Q: A tyrosine sits among the strands at this site on a SnoaL-like domain-containing protein from Burkholderiales, with hydrophobic side chains and arginines for company. Facing it is a helical minibinder of 73 residues.

The target sequence is: MLSGRIIEQYFQALQTRDGSLAASLFAEEGAIDDFRGRHHAGRGAIAAFIGQVPTLELEFPCAHVAQANRITVYGNILYPGQPPILVRWVFTAENGLIGHLCNSRIELIPESIRNRKS

The starting binder is: NIFSLLKRRLSEEEKEEYFEMFARFLREYGVSEDIIEQVRENIERAKNLEQLAIVFQLFLEAVEEEAEEAAAQ

Folding the sequences together gives this model.
């Protein structure tokens, strides 16, 4: 089971680009699948990935649910000068740490429908 | 425009109506009261229809995942 504190620390590490902190929240063989489809396996790769993310702000949470070994969070990523990006984070537990994190970009209102009005 | 309707602030009465409707739907599918209480908490935080739609998508996905896991056992 994952604690909410570990999830909060993950998002703190993401916003500050603290790769070492982020990696420490994962199991030794833990992994991130990012929303570009890249797989970052192990604490070293996770630290490198988080240390290199662009400057961003987070707007949280739009919604979240906790189930047995999984926490799912929806929230917005705000990059400077860009509209908000809705992202889903799915955290799966492994021995009280994050065993796997899957990120997905979500479009609740398809871009084709939205652009019809502009 | 359609996007301004998605951003219109929901009243507490509207949120309660949405919760009752969605909770009834989820209970028909055997969803636990723990999950139902989490639905209530998420709807209470939603400010507009856009945020409420995110809540619905989250919980429908969670229910589908539970059903798939149960079927695999």
């Amino acid at each position: 089971m994952l604690s909410g504190r570990i999830i909060e620390q993950y998002f703190q590490a993401l916003q500050t680009r603290d790769g070492s902190l982020a990696a420490s929240l994962f199991a030794e063989e833990g992994a991130i699948d990012d929303f570009r489809g890249r797989h970052h396996a192990g604490r070293g790769a996770i630290a490198a990935f988080i240390g290199q993310v662009p400057t961003l702000e987070l707007e949280f949470p739009c919604a979240h649910v906790a189930q047995a070994n999984r926490i799912t969070v929806y929230g917005n990523i705000l990059y400077p000068g860009q509209p908000p990006i809705l992202v889903r984070w799915v955290f799966t537990a492994e021995n009280g740490l994050i065993g796997h994190l899957c990120n997905s970009r979500i479009e609740l209102i398809p871009e084709s429908i939205r652009n019809r009005k502009s | 425009n359609i996007f301004s309707l998605l951003k219109r602030r929901l009243s507490e009465e509207e949120k309660e109506e949405y919760f009752e409707m969605f909770a009834r739907f989820l209970r028909e599918y055997g969803v636990s009261e723990d999950i139902i209480e989490q639905v209530r908490e998420n709807i209470e935080r939603a400010k507009n229809l856009e945020q409420l739609a995110i809540v619905f998508q989250l919980f429908l996905e969670a229910v589908e995942e539970e059903a798939e896991e149960a079927a695999a056992q």

How do they meet?

A: That tyrosine, target Y74, contacts I54, L58 and E61 on the binder's fourth helix, while the third helix hydrogen-bonds to the target backbone at H64 and A66. Every structure and outcome here is computed, with none measured.

Q: The starting binder is our parent sequence until a step improves on it. Binder Q38, in helix 3, hydrogen-bonds to the backbone of target A66, and binder A62, in helix 4, grazes target V65 and Q67. Categorise Q38→W + A62→L: is it predicted to enhance affinity, reduce it or leave it alone?

A: Strongly affinity-reducing, in the prediction. No reliable binding arrangement emerges. Losing the glutamine's hydrogen bond or crowding the strand could be responsible, but the two replacements cannot be separated here.

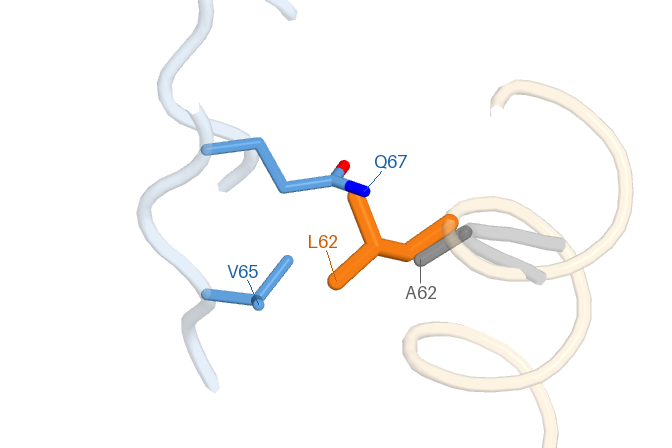
Binder A62→L is overlaid on the parent's pose near target V65 and Q67, with the old side chain gray, the new one orange and target residues blue. Here and below, any dashes link polar atoms that lie close in one sampled model; the text follows the consensus of the predictions, so the two can differ.

Q: Binder I35, in helix 3, brushes target V65, A66 and Q67. Binder Q57, in helix 4, brushes target Y74, I106 and L108. If we introduced I35→V + Q57→E, should we expect improvement?

A: No, expect a steep decline. The binder's placement becomes uncertain. A negative charge may be costly beside that largely hydrophobic patch, though the smaller valine could also contribute.

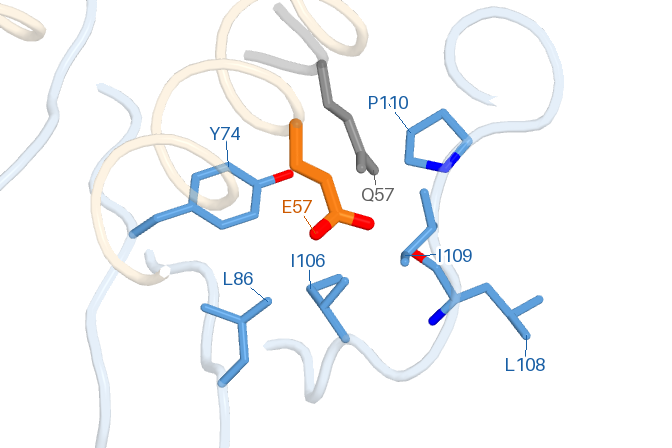
Binder Q57→E is shown with target Y74, L86, I106 and L108.

Q: Binder F59, in helix 4, rests against target V65. Which direction does binding move with F59→I?

A: Far downward, as modelled, with no convincing complex. Isoleucine is also hydrophobic, so the ring's reach and shape probably matter.

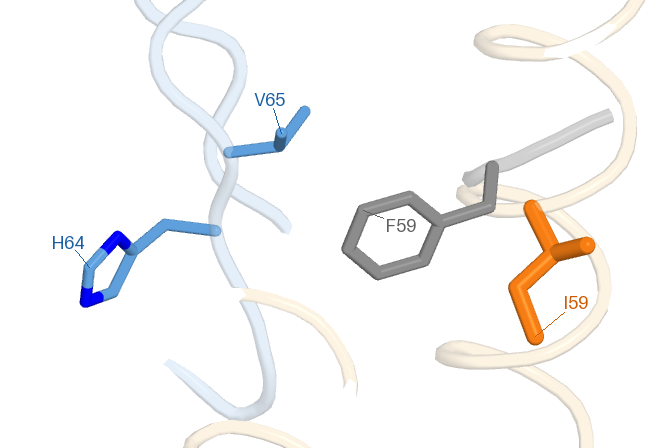
Binder F59→I is shown beside target H64 and V65.

Q: Binder R45, in helix 3, hydrogen-bonds to and lies against target H64, while binder E50, in helix 4, just reaches target L108. How would you categorise R45→Q + E50→Y?

A: Predicted to be affinity-enhancing, so both enter the parent sequence. Binder Y50 packs against target L108, and binder Q45 only skims target P61 and H64. An aromatic ring plausibly suits leucine better than a carboxylate does, but either replacement could supply the gain.

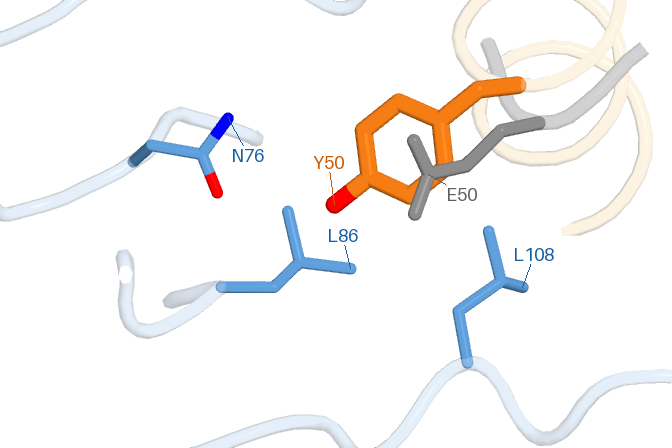
Binder E50→Y is shown with target N76, L86 and L108.

Q: In this parent, binder F3 in helix 1 has no lasting target contact. Binder L58, in helix 4, presses on target A63, H64, V65, T72 and Y74. Should we expect F3→E + L58→A to improve the binder?

A: Yes, improvement is expected, and both are carried forward. Binder A58 keeps only target Y74, and binder E3 finds no steady partner. Binder Q38 shifts its packing from target V65 to A66, and binder E65 gains a salt bridge to target R88. The small alanine may let the helix settle more comfortably, although its effect is not isolated.

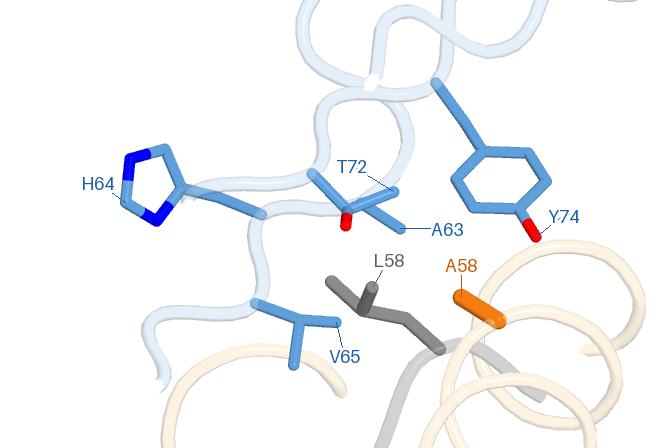
Binder L58→A is shown against target A63, H64, V65, T72 and Y74.

Q: Binder Y29, in helix 2, has no persistent target partner, and binder E69, in helix 4, forms a salt bridge with target R70. Which way does binding move with Y29→N + E69→Q?

A: Nowhere; predicted binding stays about flat, and the parent stands. Neither new residue holds a target contact, and the bridge from binder E65 to target R88 also goes. These salt bridges may add little, as is common for charges exposed to water.

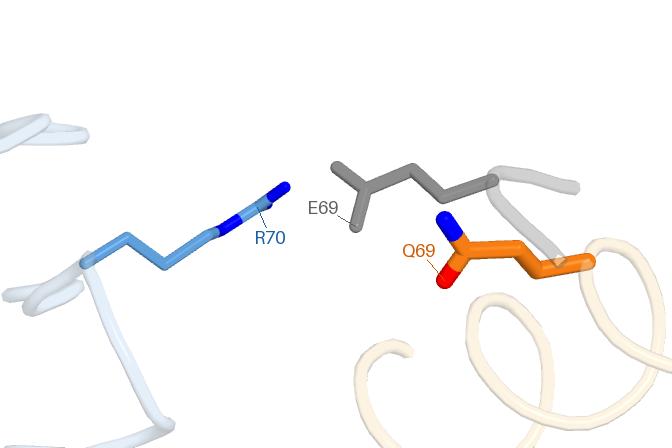
Binder E69→Q is shown near target R70.

Q: Binder F59 still leans on target V65. Categorise F59→V.

A: Sharply affinity-reducing, by prediction. The valine scarcely reaches target V65, and the binder shifts. Its A53 now meets target L108, and its A62 meets target V65 and makes a backbone hydrogen bond to target Q67. Binder E65 and E66 lose their respective links to target R88 and Q67. As with isoleucine, a shorter, branched side chain seems unable to stand in for the ring.

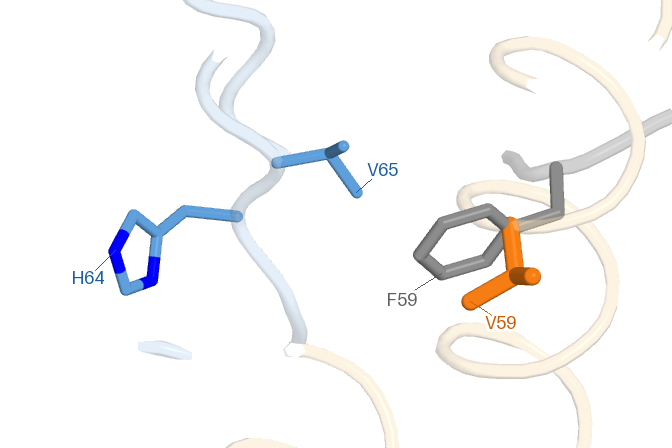
Binder F59→V is shown beside target H64 and V65.

Q: Binder A62 lightly touches target V65 and Q67. If we introduced A62→K, should we expect improvement?

A: No, expect a large decline. No dependable bound position is found. One possible cause is that lysine brings a positive charge close to target R70.

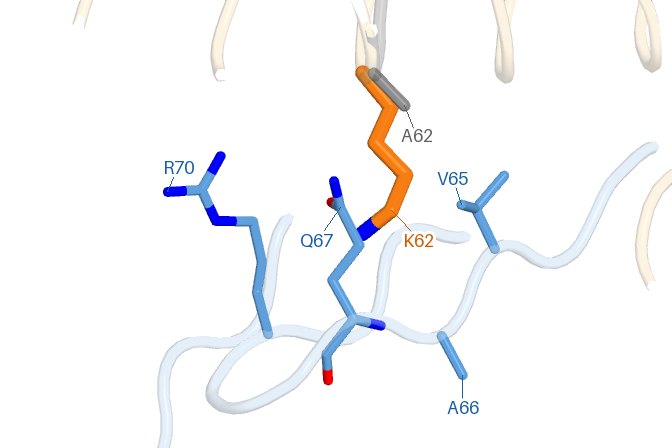
Binder A62→K is overlaid on the parent's pose near target V65, A66, Q67 and R70.

Q: Binder E28, in helix 2, makes no regular target contact. Binder Y50 now hydrogen-bonds to target N76 as well as lying against target L108. Where does binding go with E28→P + Y50→F?

A: Steeply downward in the prediction, leaving the complex ill-defined. Phenylalanine lacks the hydroxyl for that hydrogen bond, and proline can disrupt a helix even away from the interface. Either could explain it.

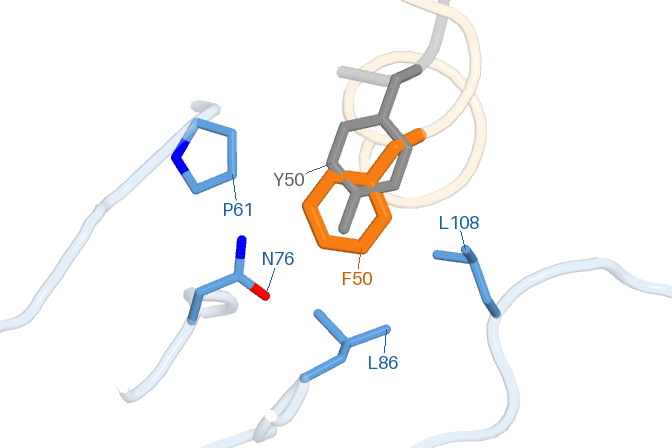
Binder Y50→F is shown with target P61, N76, L86 and L108.

Q: Binder N42, in helix 3, hydrogen-bonds to the backbone of target H64. Which category fits N42→V?

A: Predicted to be heavily affinity-reducing. The binder has no clear seat on the target. Valine's side chain cannot hydrogen-bond, so this lone replacement suggests that the asparagine anchors helix 3 to the strand.

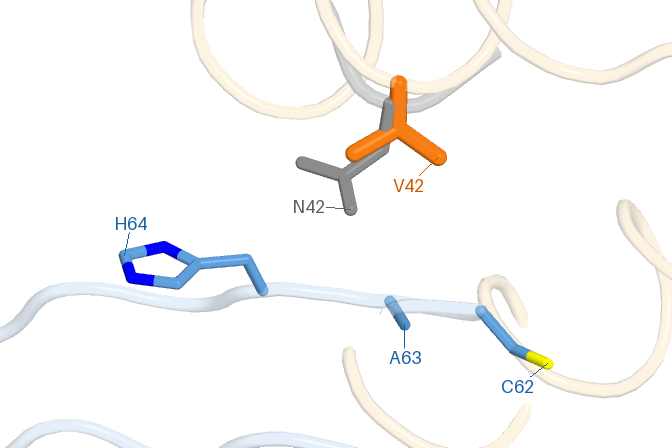
Binder N42→V is overlaid on the parent's pose beside target C62, A63 and H64.

Q: Binder F25, in helix 2, holds no stable target contact, and binder D34, in helix 3, grazes target A66. Should we expect a gain from F25→Y + D34→E?

A: No, expect no meaningful change, and neither is kept. The new residues make no lasting target contacts. Both replacements are conservative and probably too peripheral to matter.

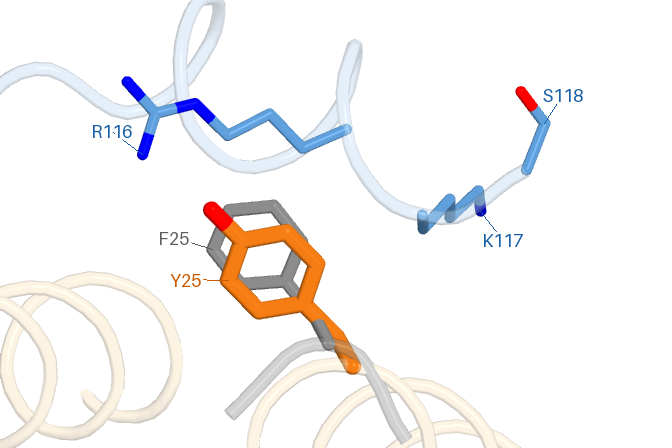
Binder F25→Y is shown with target R116, K117 and S118.

Q: In helix 4, binder A53 skims target L108 and R114, and binder Q57 now rests on target L108. Which direction does binding move with A53→E + Q57→W?

A: Modelled binding stays roughly level, so the parent sequence is unchanged. Binder W57 covers target Y74, I106 and L108, and binder E53 meets target L108. The added contacts do not explain the flat result. A charge beside leucine might offset a gain from the ring, or tryptophan might offer none.

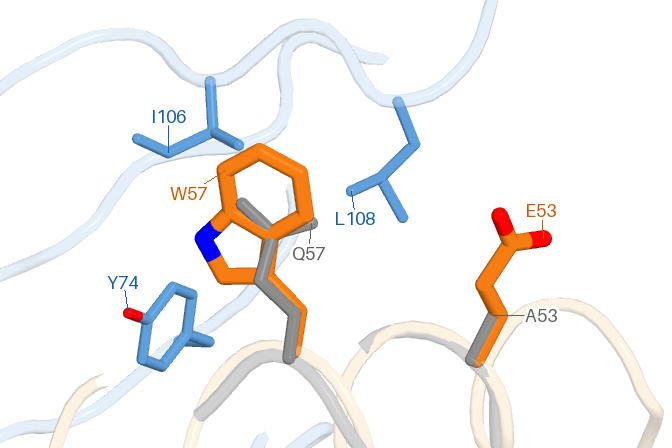
Binder A53→E + Q57→W is shown with target Y74, I106 and L108, the old binder overlaid on the new pose.

Q: Binder Q38 and N42 hydrogen-bond to the target backbone at A66 and H64 respectively, and the glutamine also packs against its partner. Categorise Q38→I + N42→W.

A: Greatly affinity-reducing, as computed, with no trustworthy placement. Both amides are gone, which likely releases helix 3 from the strand. Replacing the asparagine alone is already damaging, so this step says little about the isoleucine.

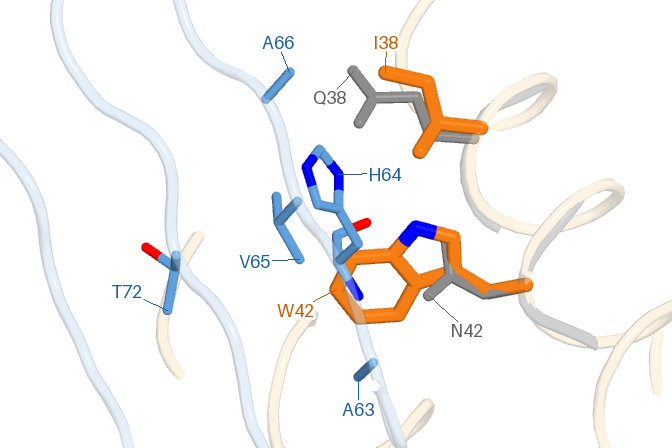
Binder Q38→I + N42→W is overlaid on the parent's pose near target A63, H64, V65 and A66.

Q: Binder M21, in helix 2, just reaches target N115, while binder Q38 holds target A66. If we introduced M21→Q + Q38→W, should the binder improve?

A: No, expect a severe decline. The bound arrangement is again uncertain. All three variants lacking binder Q38 fare this way, which points to its backbone hydrogen bond, although each carries a second replacement.

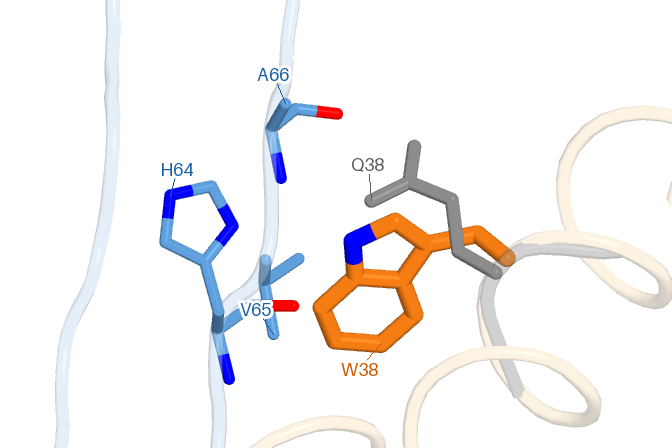
Binder Q38→W is overlaid on the parent's pose beside target H64, V65 and A66.

Q: Binder A62 has only glancing contact with target V65 and Q67. Which way does binding move with A62→F?

A: Essentially nowhere, by prediction, and alanine stays. The ring lies against target Q67, and binder A53 gains packing with target L108. There appears to be room here, so lysine's trouble is more likely charge than size. It also casts more suspicion on Q38→W in the first step.

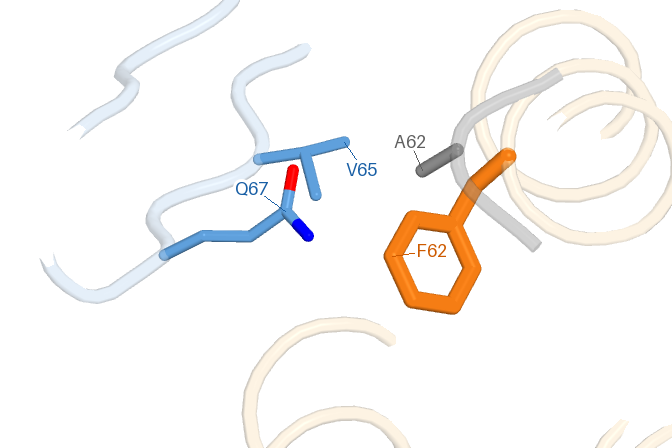
Binder A62→F is shown beside target V65 and Q67.

Q: Binder I54, in helix 4, nestles among target C62, Y74, L86 and L108. How would you categorise I54→L?

A: Affinity-reducing, in the prediction. Leucine touches the same residues, but binder Y50 loses its hydrogen bond to target N76. The different branching may nudge the neighbouring helical turn out of position.

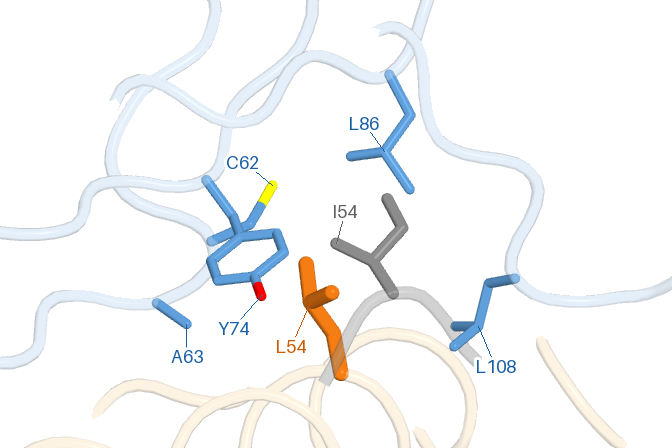
Binder I54→L is shown among target C62, A63, Y74, L86 and L108.

Q: Binder Q57 sits against target L108. If we introduced Q57→Y, should we expect improvement?

A: Yes, improvement is expected, and it joins the parent sequence. Binder Y57 spreads across target Y74, I106 and L108, which probably outweighs the lost hydrogen bond from binder E61 to target Y74. Tryptophan reaches the same residues without a gain, but it comes paired with A53→E, so the rings cannot be compared cleanly.

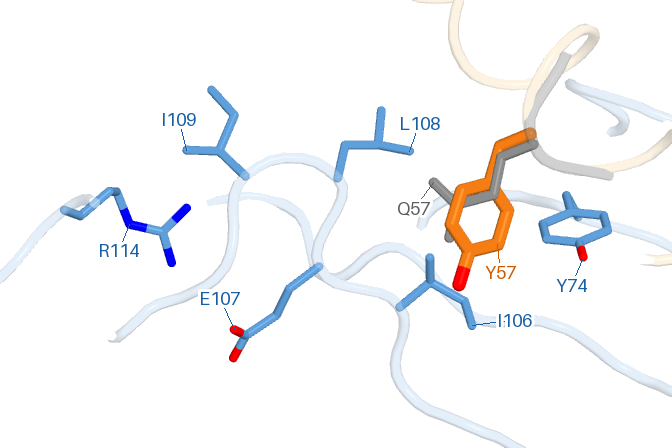
Binder Q57→Y is shown with target Y74, I106, L108 and I109.

Q: Binder N42 bonds to the backbone of target H64, and binder F59 contacts target V65. Where does binding go with N42→A + F59→L?

A: Far downward, as modelled, and no credible complex forms. Losing either the amide or the ring could suffice, judging by the single replacements at those positions.

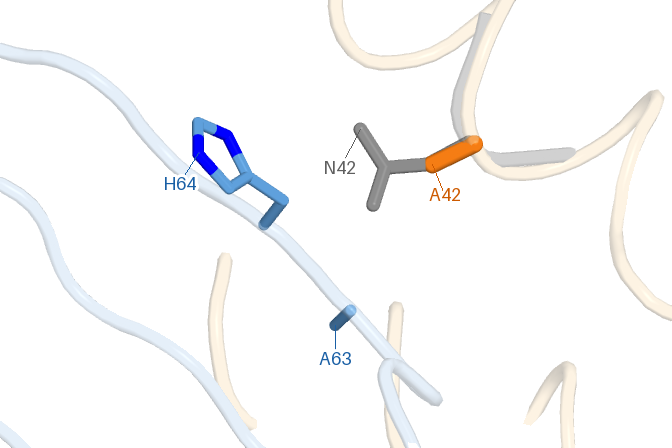
Binder N42→A is overlaid on the parent's pose near target A63 and H64.

Q: Binder I54 now contacts target C62, Y74 and L86, and binder A58 rests on target Y74. Categorise I54→L + A58→T.

A: Predicted to be strongly affinity-reducing. Binder L54 adds target A63 and L108, while binder T58 and A62 both pick up target V65, so lost contacts are not the explanation. Leucine alone is unfavourable in the earlier parent, and threonine, bulkier than alanine and less suited to a helix, may compound that.

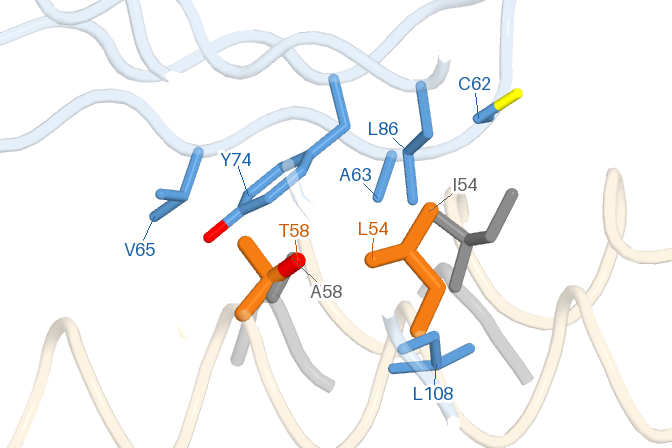
Binder I54→L + A58→T is shown among target C62, A63, V65, Y74, L86 and L108.

Q: Which design comes out best overall?

A: The one carrying F3→E + R45→Q + E50→Y + Q57→Y + L58→A. It is predicted to bind far better than the start, and its interface is modelled with confidence.

Its sequence is: NIESLLKRRLSEEEKEEYFEMFARFLREYGVSEDIIEQVRENIEQAKNLYQLAIVFYAFLEAVEEEAEEAAAQ

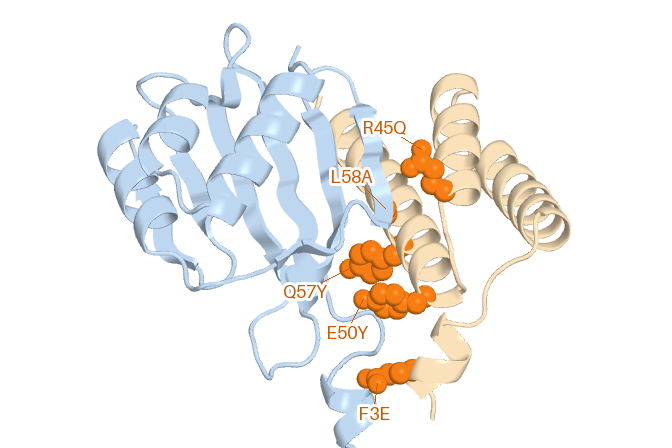
The whole final complex is shown with the target pale blue, the binder pale orange and side chains that differ from the start as orange spheres.

Q: What does this target want from a binder?

A: On helix 3, the predictions favour amides at binder Q38 and N42, which hydrogen-bond to the target backbone at A66 and H64. The evidence is more direct for the asparagine.

On helix 4, they favour packing of a particular shape: binder F59 against target V65, binder I54 among target C62, Y74 and L86, and binder Y57 across target Y74, I106 and L108. Single replacements support all three. Paired replacements also point to binder Y50, which reaches target N76 and L108, and to a small residue at binder position 58. Binder glutamates pair with target R70 and R88, though the bridges from binder E65 and E69 seem dispensable.

The predictions argue against removing either amide, trading the ring at binder position 59 for an aliphatic side chain, or placing leucine at 54 or lysine at 62. Glutamate at 57 and proline in helix 2 are suspect too, with less certainty. Throughout, they appear to favour a good fit over simply touching more of the target.